A tryptophan lay at the bottom of the binding site, in a pocket lined with other aromatic side chains. It belonged to the target, a peptidylprolyl isomerase, one of the enzymes that speed the cis–trans switching of peptide bonds preceding proline. The binder was a nanobody of 115 residues. All structures and changes in binding described here were predicted by computation, and none was measured.

Target sequence: MGVHVETIAPGDGRTFPKRGQTCVVHYTGMLEDGKKFDSSRDRNKPFKFVMGKQEVIRGWEEGVAQMSVGQRAKMTISPDYAYGSTGHPGIIPPNATLIFDVELMKLE

Starting nanobody: QVQLQESGGGLVQPGGSLRLSCAASGSVGYILGMGWYRQPPGKQREWVATILSNGKPYYADSVKGRFAISRDNAKNTVYLQMNDLKPEDTAVYYCNAKMAVSSSWGQGTQVTVSS

Here is the predicted structure of the unmutated complex.
Amino acid sequence: MGVHVETIAPGDGRTFPKRGQTCVVHYTGMLEDGKKFDSSRDRNKPFKFVMGKQEVIRGWEEGVAQMSVGQRAKMTISPDYAYGSTGHPGIIPPNATLIFDVELMKLE
Amino acid sequence: QVQLQESGGGLVQPGGSLRLSCAASGSVGYILGMGWYRQPPGKQREWVATILSNGKPYYADSVKGRFAISRDNAKNTVYLQMNDLKPEDTAVYYCNAKMAVSSSWGQGTQVTVSS
């Protein structure tokens, strides 16, 4: 399925990321069993990426594109839209489904 | 974003050693781990070794005991010490940096193990 987006809190419903815009987000990344592997909230520093520049895994490009400003969502990302059979040794196992709690705070 | 610059490749005889370096710049505070992949001639890219930001190393079975990965946090640089090199270690070696939702690749450095 790639990426599935479930709303936790609604956004404005009209301001969506366009190709070339900088997305400013907070996220918490977890394995399917709920084990956290990273969080921008723990660093108290939002993460930024440019939509459409392949700066992030495919699941994020497709998932965050479906979110409007202010929205907080749970994104469930299949391995082929994340790190696939390689994973990230020590952090993300091979063929892992990833779960992200993402809040789209603003576009710049 | 993270930019990576590899160095240290070259030609070496079987049984010899090389040390690869990879310097990271840019948004280095987001890096969870760095490592090395290699692409042998005519084959797909394969994982070699990873070192996490906490210093813990991991190795592919094919290089365990022969290769050692290390990092210098002050320089944001990782090193791959390759010992007891074999012809099958011949490949382009790529540095890779992993963030939670992204990765960056270096341009690669050629390692050739040949008489």

Numbering runs sequentially along each chain, without an antibody scheme. At the start, the binder's CDR3 loop placed Val101 against the target's Phe47, Val56, Trp60 and Phe100, while the neighboring backbone hydrogen-bonded to the target's Tyr83. CDR1, CDR2 and parts of the framework covered the surrounding rim. Each design was made from, and compared with, the best one so far, called the parent sequence.

## Design 1: Leu32 in CDR1

The binder was altered by changing leucine 32 to lysine, and its predicted grip on the target loosened. Leucine had rested against the target's Asp38 and Ile91, whereas the variant could not be placed reliably. Despite the acidic neighbor, a nonpolar contact may have mattered more than an opposite charge.

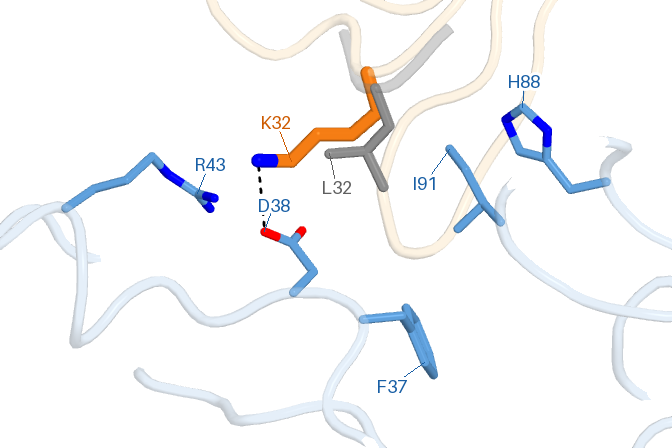
Leucine 32 to lysine, with the old side chain in gray, the new one in orange, and target residues including Asp38 and Ile91 in blue. The close-ups each come from a single predicted structure, whose polar contacts are dashed; the text goes by what most predictions agree on, which may be fewer bonds.

## Design 2: Ser102 in CDR3

In this binder, serine 102 to proline greatly reduced predicted binding. The serine's backbone had hydrogen-bonded to the target's Tyr83, and no dependable binding mode emerged with proline. Proline lacks an amide hydrogen and restricts the backbone, either of which could have disturbed the loop.

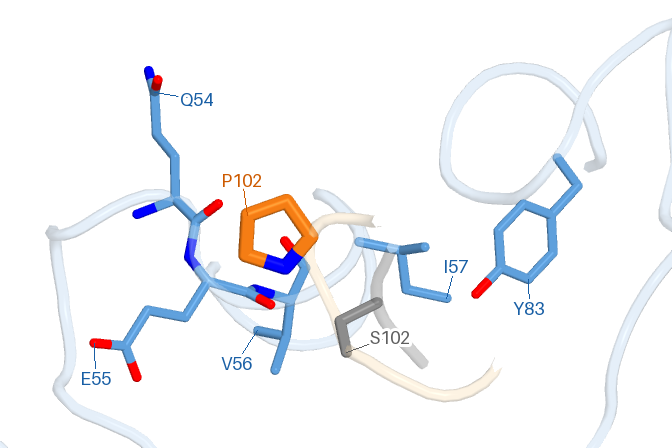
Serine 102 to proline, overlaid on the parent's pose near the target's Val56, Ile57 and Tyr83.

## Design 3: Leu52 in CDR2

The computed verdict on leucine 52 to phenylalanine was a large loss in affinity. Leucine had lain against Gly90 and Ile91 in a target loop. The variant's placement was uncertain, but a rigid ring may have been too bulky so close to the target's backbone.

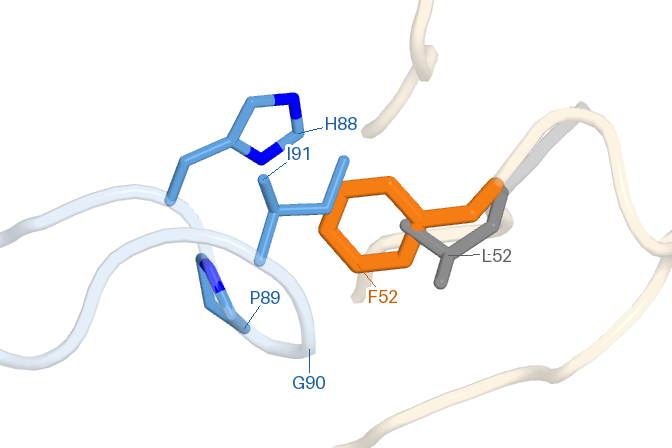
Leucine 52 to phenylalanine, overlaid on the parent's pose beside the target's Gly90 and Ile91.

## Design 4: Ser102 in CDR3

With serine 102 changed to leucine, predicted affinity went sharply down. No convincing complex replaced the one in which serine's backbone bonded to the target's Tyr83. Leucine retains its amide hydrogen, so the result suggested that side-chain size or polarity also mattered.

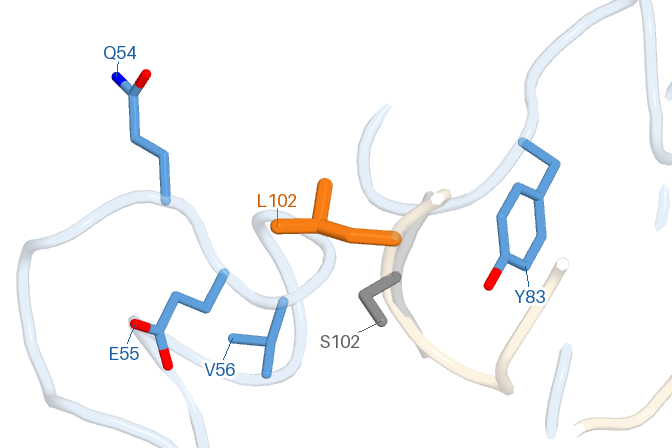
Serine 102 to leucine, with the target's Glu55, Val56 and Tyr83.

## Design 5: Ser102 in CDR3

Calculations indicated that serine 102 to isoleucine strongly disfavored complex formation. The structure was too uncertain to show whether the backbone bond to the target's Tyr83 survived. Isoleucine branches close to the backbone and may have crowded a spot where serine fitted.

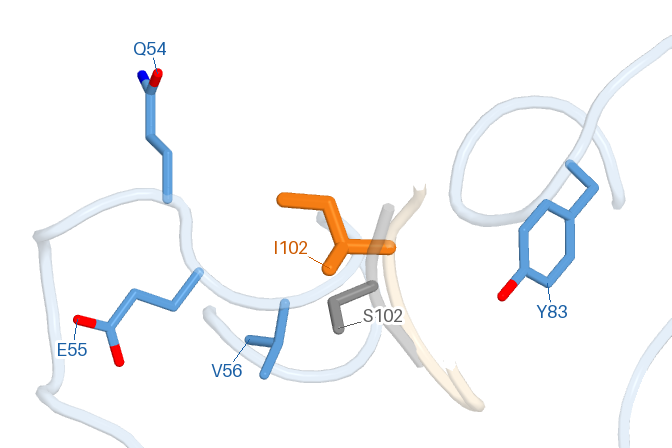
Serine 102 to isoleucine, near the target's Gln54, Val56 and Tyr83.

## Design 6: Ser102 in CDR3

Serine 102 to arginine was predicted to be an affinity-reducing change. The parent's backbone bond to the target's Tyr83 again gave way to an uncertain arrangement. Arginine's flexibility may have softened the penalty, but every replacement tried here was larger than serine, and every one fared worse.

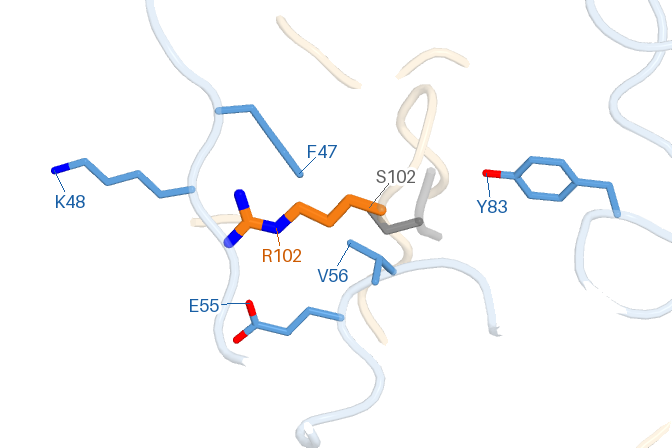
Serine 102 to arginine, with the target's Phe47, Glu55 and Tyr83.

## Design 7: Tyr58 in CDR2

Changing tyrosine 58 to leucine tightened the binder's predicted grip. Tyrosine had leaned on the target's Gly90, while leucine only grazed Pro89 and Gly90. Lighter contact did not itself explain the gain, though a smaller side chain may have let this loop settle more comfortably. Leu58 entered the parent sequence.

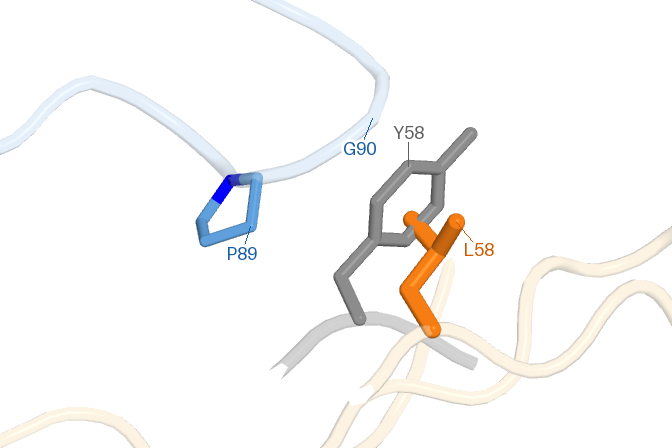
Tyrosine 58 to leucine, beside the target's Pro89 and Gly90.

## Design 8: Leu32 in CDR1

Leucine 32 to arginine reduced modelled binding by a wide margin. In place of leucine's fit against the target's Asp38 and Ile91, there was no trustworthy structure. Together with lysine, this suggested that the patch was a poor home for a long, positively charged side chain.

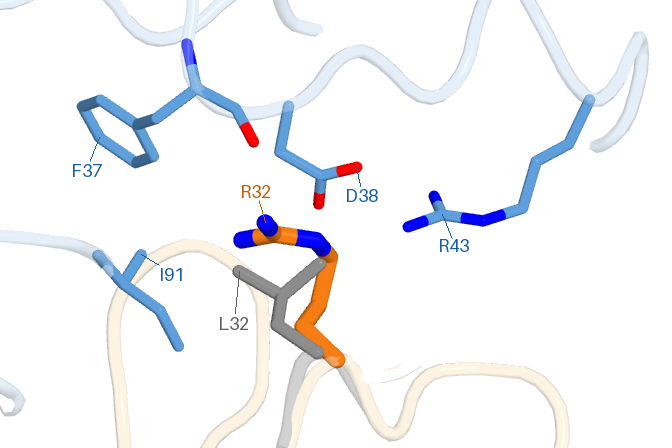
Leucine 32 to arginine, overlaid on the parent's pose near the target's Asp38, Arg43 and Ile91.

## Design 9: Tyr30 in CDR1

The prediction for tyrosine 30 to aspartate read as a gain in affinity. Tyrosine had lain against the target's Arg43 and Phe47 and hydrogen-bonded to the backbone of Pro46. Aspartate instead formed a salt bridge with Arg43. That pairing may have outweighed the lost contacts, which included the binder's Gln1 with the target's Glu55 and the binder's Ala100 with the target's Phe37. Asp30 was carried forward.

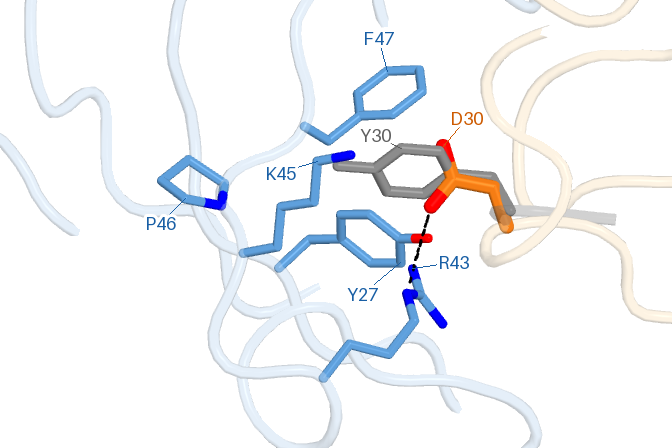
Tyrosine 30 to aspartate, with the target's Arg43, Pro46 and Phe47.

## Design 10: Lys98 in CDR3

With lysine 98 changed to arginine, computed affinity went steeply down. Lysine had touched the target's His88, and arginine kept that contact, added a hydrogen bond to it and reached Tyr83. However, the binder's Met99 lost a backbone hydrogen bond to His88, and its Val101 stopped packing against the target's Ile57. The larger group may have won local contacts at the expense of the loop's overall fit.

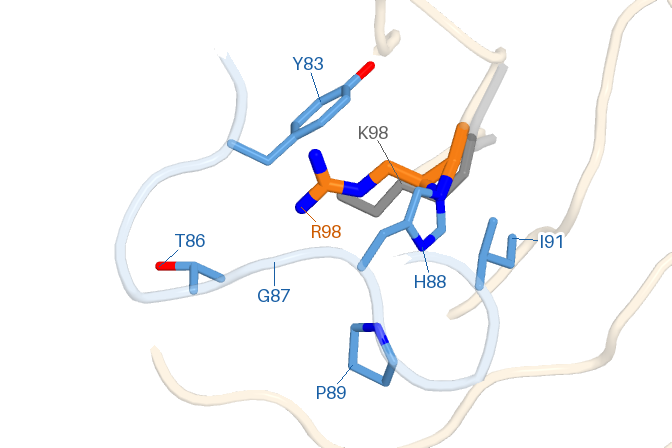
Lysine 98 to arginine, beside the target's Tyr83 and His88.

## Design 11: Asp30, Gly33 and Lys98

Calculations indicated that aspartate 30 to glutamate, glycine 33 to serine and lysine 98 to asparagine together favored complex formation. In CDR1, Glu30 exchanged the salt bridge for contact with the target's Phe47, and Ser33, like glycine, only brushed Ile91. In CDR3, Asn98 stayed against the target's His88 and gained a hydrogen bond to it, a natural role for a short amide.

Elsewhere, the binder's Gln1 and Ala100 regained their contacts with the target's Glu55 and Phe37, and its Met99 backbone bonded to Tyr83, although its Val101 lost packing against Ile57. No single change could be credited, and all three joined the parent sequence.

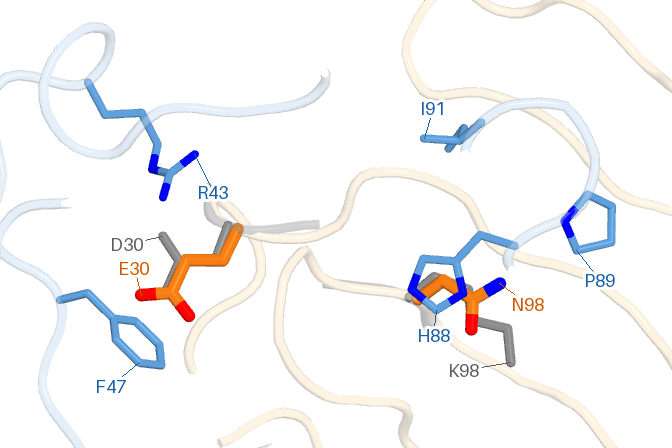
Lysine 98 to asparagine and aspartate 30 to glutamate, with the target's Arg43, Phe47 and His88.

## Design 12: Val101 in CDR3

Valine 101 to threonine was predicted to be an affinity-enhancing change. Threonine preserved the contacts with the target's Phe47, Val56 and Trp60 and the backbone pairing with Ile57. It gained Tyr27, while losing Phe100 and a backbone bond to Tyr83. Its valine-like shape probably preserved the fit, but no new hydrogen bond appeared to explain the benefit of a hydroxyl. Thr101 was kept.

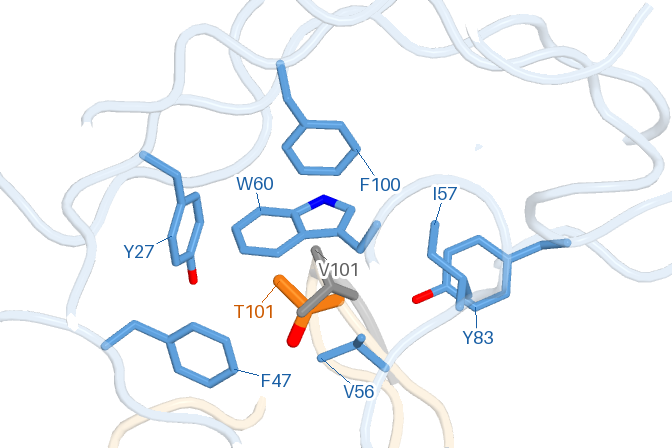
Valine 101 to threonine, among the target's Tyr27, Phe47, Val56, Trp60 and Phe100.

## Design 13: Glu30 in CDR1

Changing glutamate 30 to glutamine left the predicted grip about as it was. Both side chains rested on the target's Phe47, suggesting that negative charge contributed little in this arrangement. The parent sequence retained glutamate.

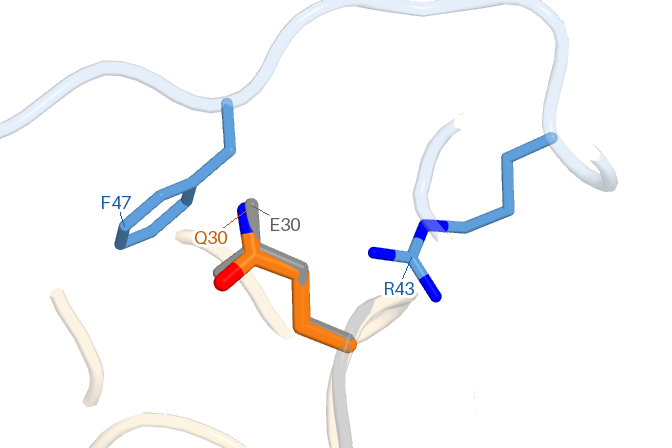
Glutamate 30 to glutamine, beside the target's Arg43 and Phe47.

## Design 14: Gly29 in CDR1

In this binder, glycine 29 to lysine did not appreciably alter modelled binding. Either residue made only glancing contact with the target's Arg43, so the added side chain probably remained in solvent. Glycine stayed.

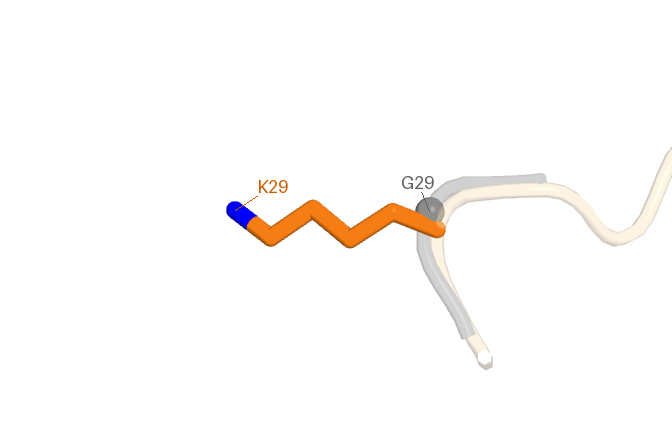
Glycine 29 to lysine, with no target residue close enough to be drawn.

## Design 15: Asn98, Met99 and Thr101

For asparagine 98 to histidine, methionine 99 to asparagine and threonine 101 to tryptophan, the computed verdict was a large loss in affinity. These CDR3 positions had bonded to the target's His88, Tyr83 and Ile57 and occupied the pocket, but the variant found no reliable placement. Tryptophan may have overfilled the cavity, though its effect could not be separated from the other changes.

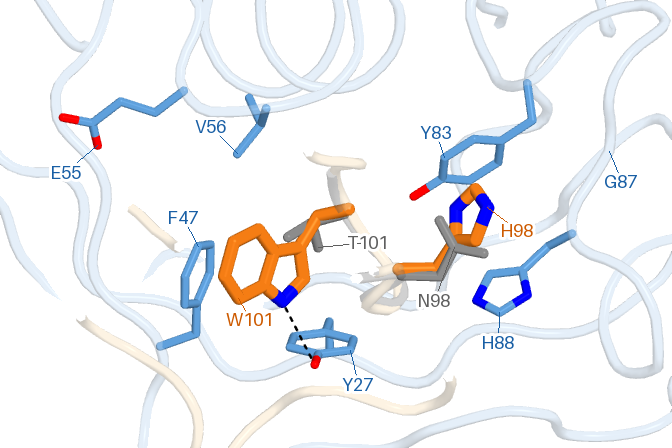
Threonine 101 to tryptophan and asparagine 98 to histidine, with the target's Phe47, Tyr83 and His88.

## Design 16: Leu58 in CDR2

With leucine 58 changed to tryptophan, predicted affinity went down. Leucine had skimmed the target's Pro89 and Gly90, whereas tryptophan pressed on Gly90, as the original tyrosine had. Both aromatic residues trailed leucine, suggesting that bulk against this loop was unhelpful.

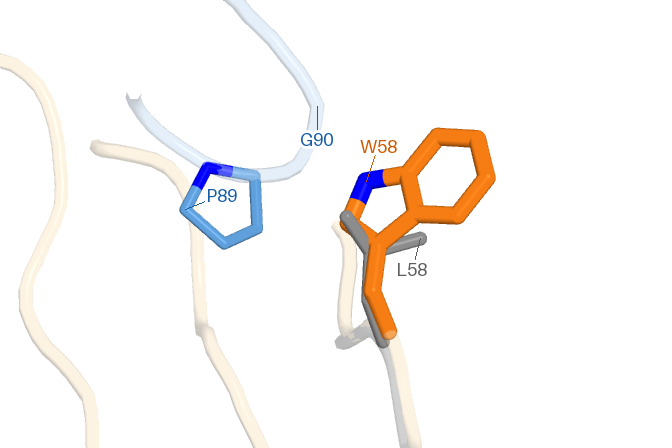
Leucine 58 to tryptophan, beside the target's Pro89 and Gly90.

## Design 17: Leu32 in CDR1

Leucine 32 to methionine was predicted to be roughly affinity-neutral. Methionine maintained the contacts with the target's Asp38 and Ile91 and also reached Phe37. This fitted a preference for nonpolar side chains, but the extra contact brought no clear benefit, and leucine remained.

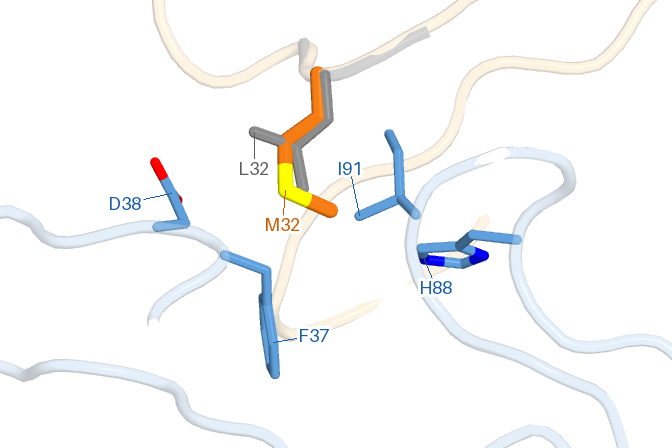
Leucine 32 to methionine, with the target's Phe37, Asp38 and Ile91.

## The resulting nanobody

Design 12 was the best overall, with a confidently modelled interface and far better predicted binding than the start. It carried tyrosine 30 to glutamate, glycine 33 to serine, tyrosine 58 to leucine, lysine 98 to asparagine and valine 101 to threonine.

Final sequence: QVQLQESGGGLVQPGGSLRLSCAASGSVGEILSMGWYRQPPGKQREWVATILSNGKPLYADSVKGRFAISRDNAKNTVYLQMNDLKPEDTAVYYCNANMATSSSWGQGTQVTVSS

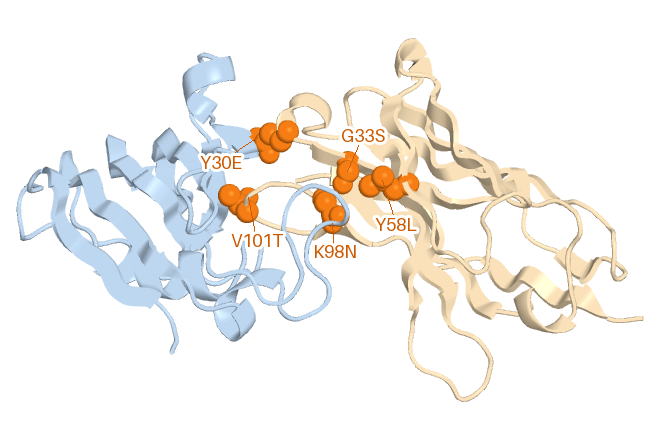
The final complex, with the target in pale blue, the binder in pale orange and the side chains that differ from the start as orange spheres.

## What this target wanted

The predictions favored a closely fitted CDR3, with the backbone of binder residues 99 to 102 hydrogen-bonding to the target's Ile57, Tyr83 and His88. They preferred compact Thr101 in the Trp60 pocket and small Ser102 beside it. Asn98 suited the target's His88, although it was tested only alongside other changes.

Around the rim, they favored leucine or methionine at binder position 32, against the target's Asp38 and Ile91, and leucine over aromatic residues at binder positions 52 and 58. Position 30 was more permissive: aspartate paired with the target's Arg43, while glutamate or glutamine lay on Phe47. The framework's Gln1, Tyr37 and Trp47 also touched the target but were never varied.

The predictions argued against positive charge at binder position 32, arginine at 98, proline or larger side chains at 102, and the combined CDR3 change that included Trp101. They rewarded residues that fitted the available space and left the CDR3 backbone seated more consistently than residues that simply added contacts.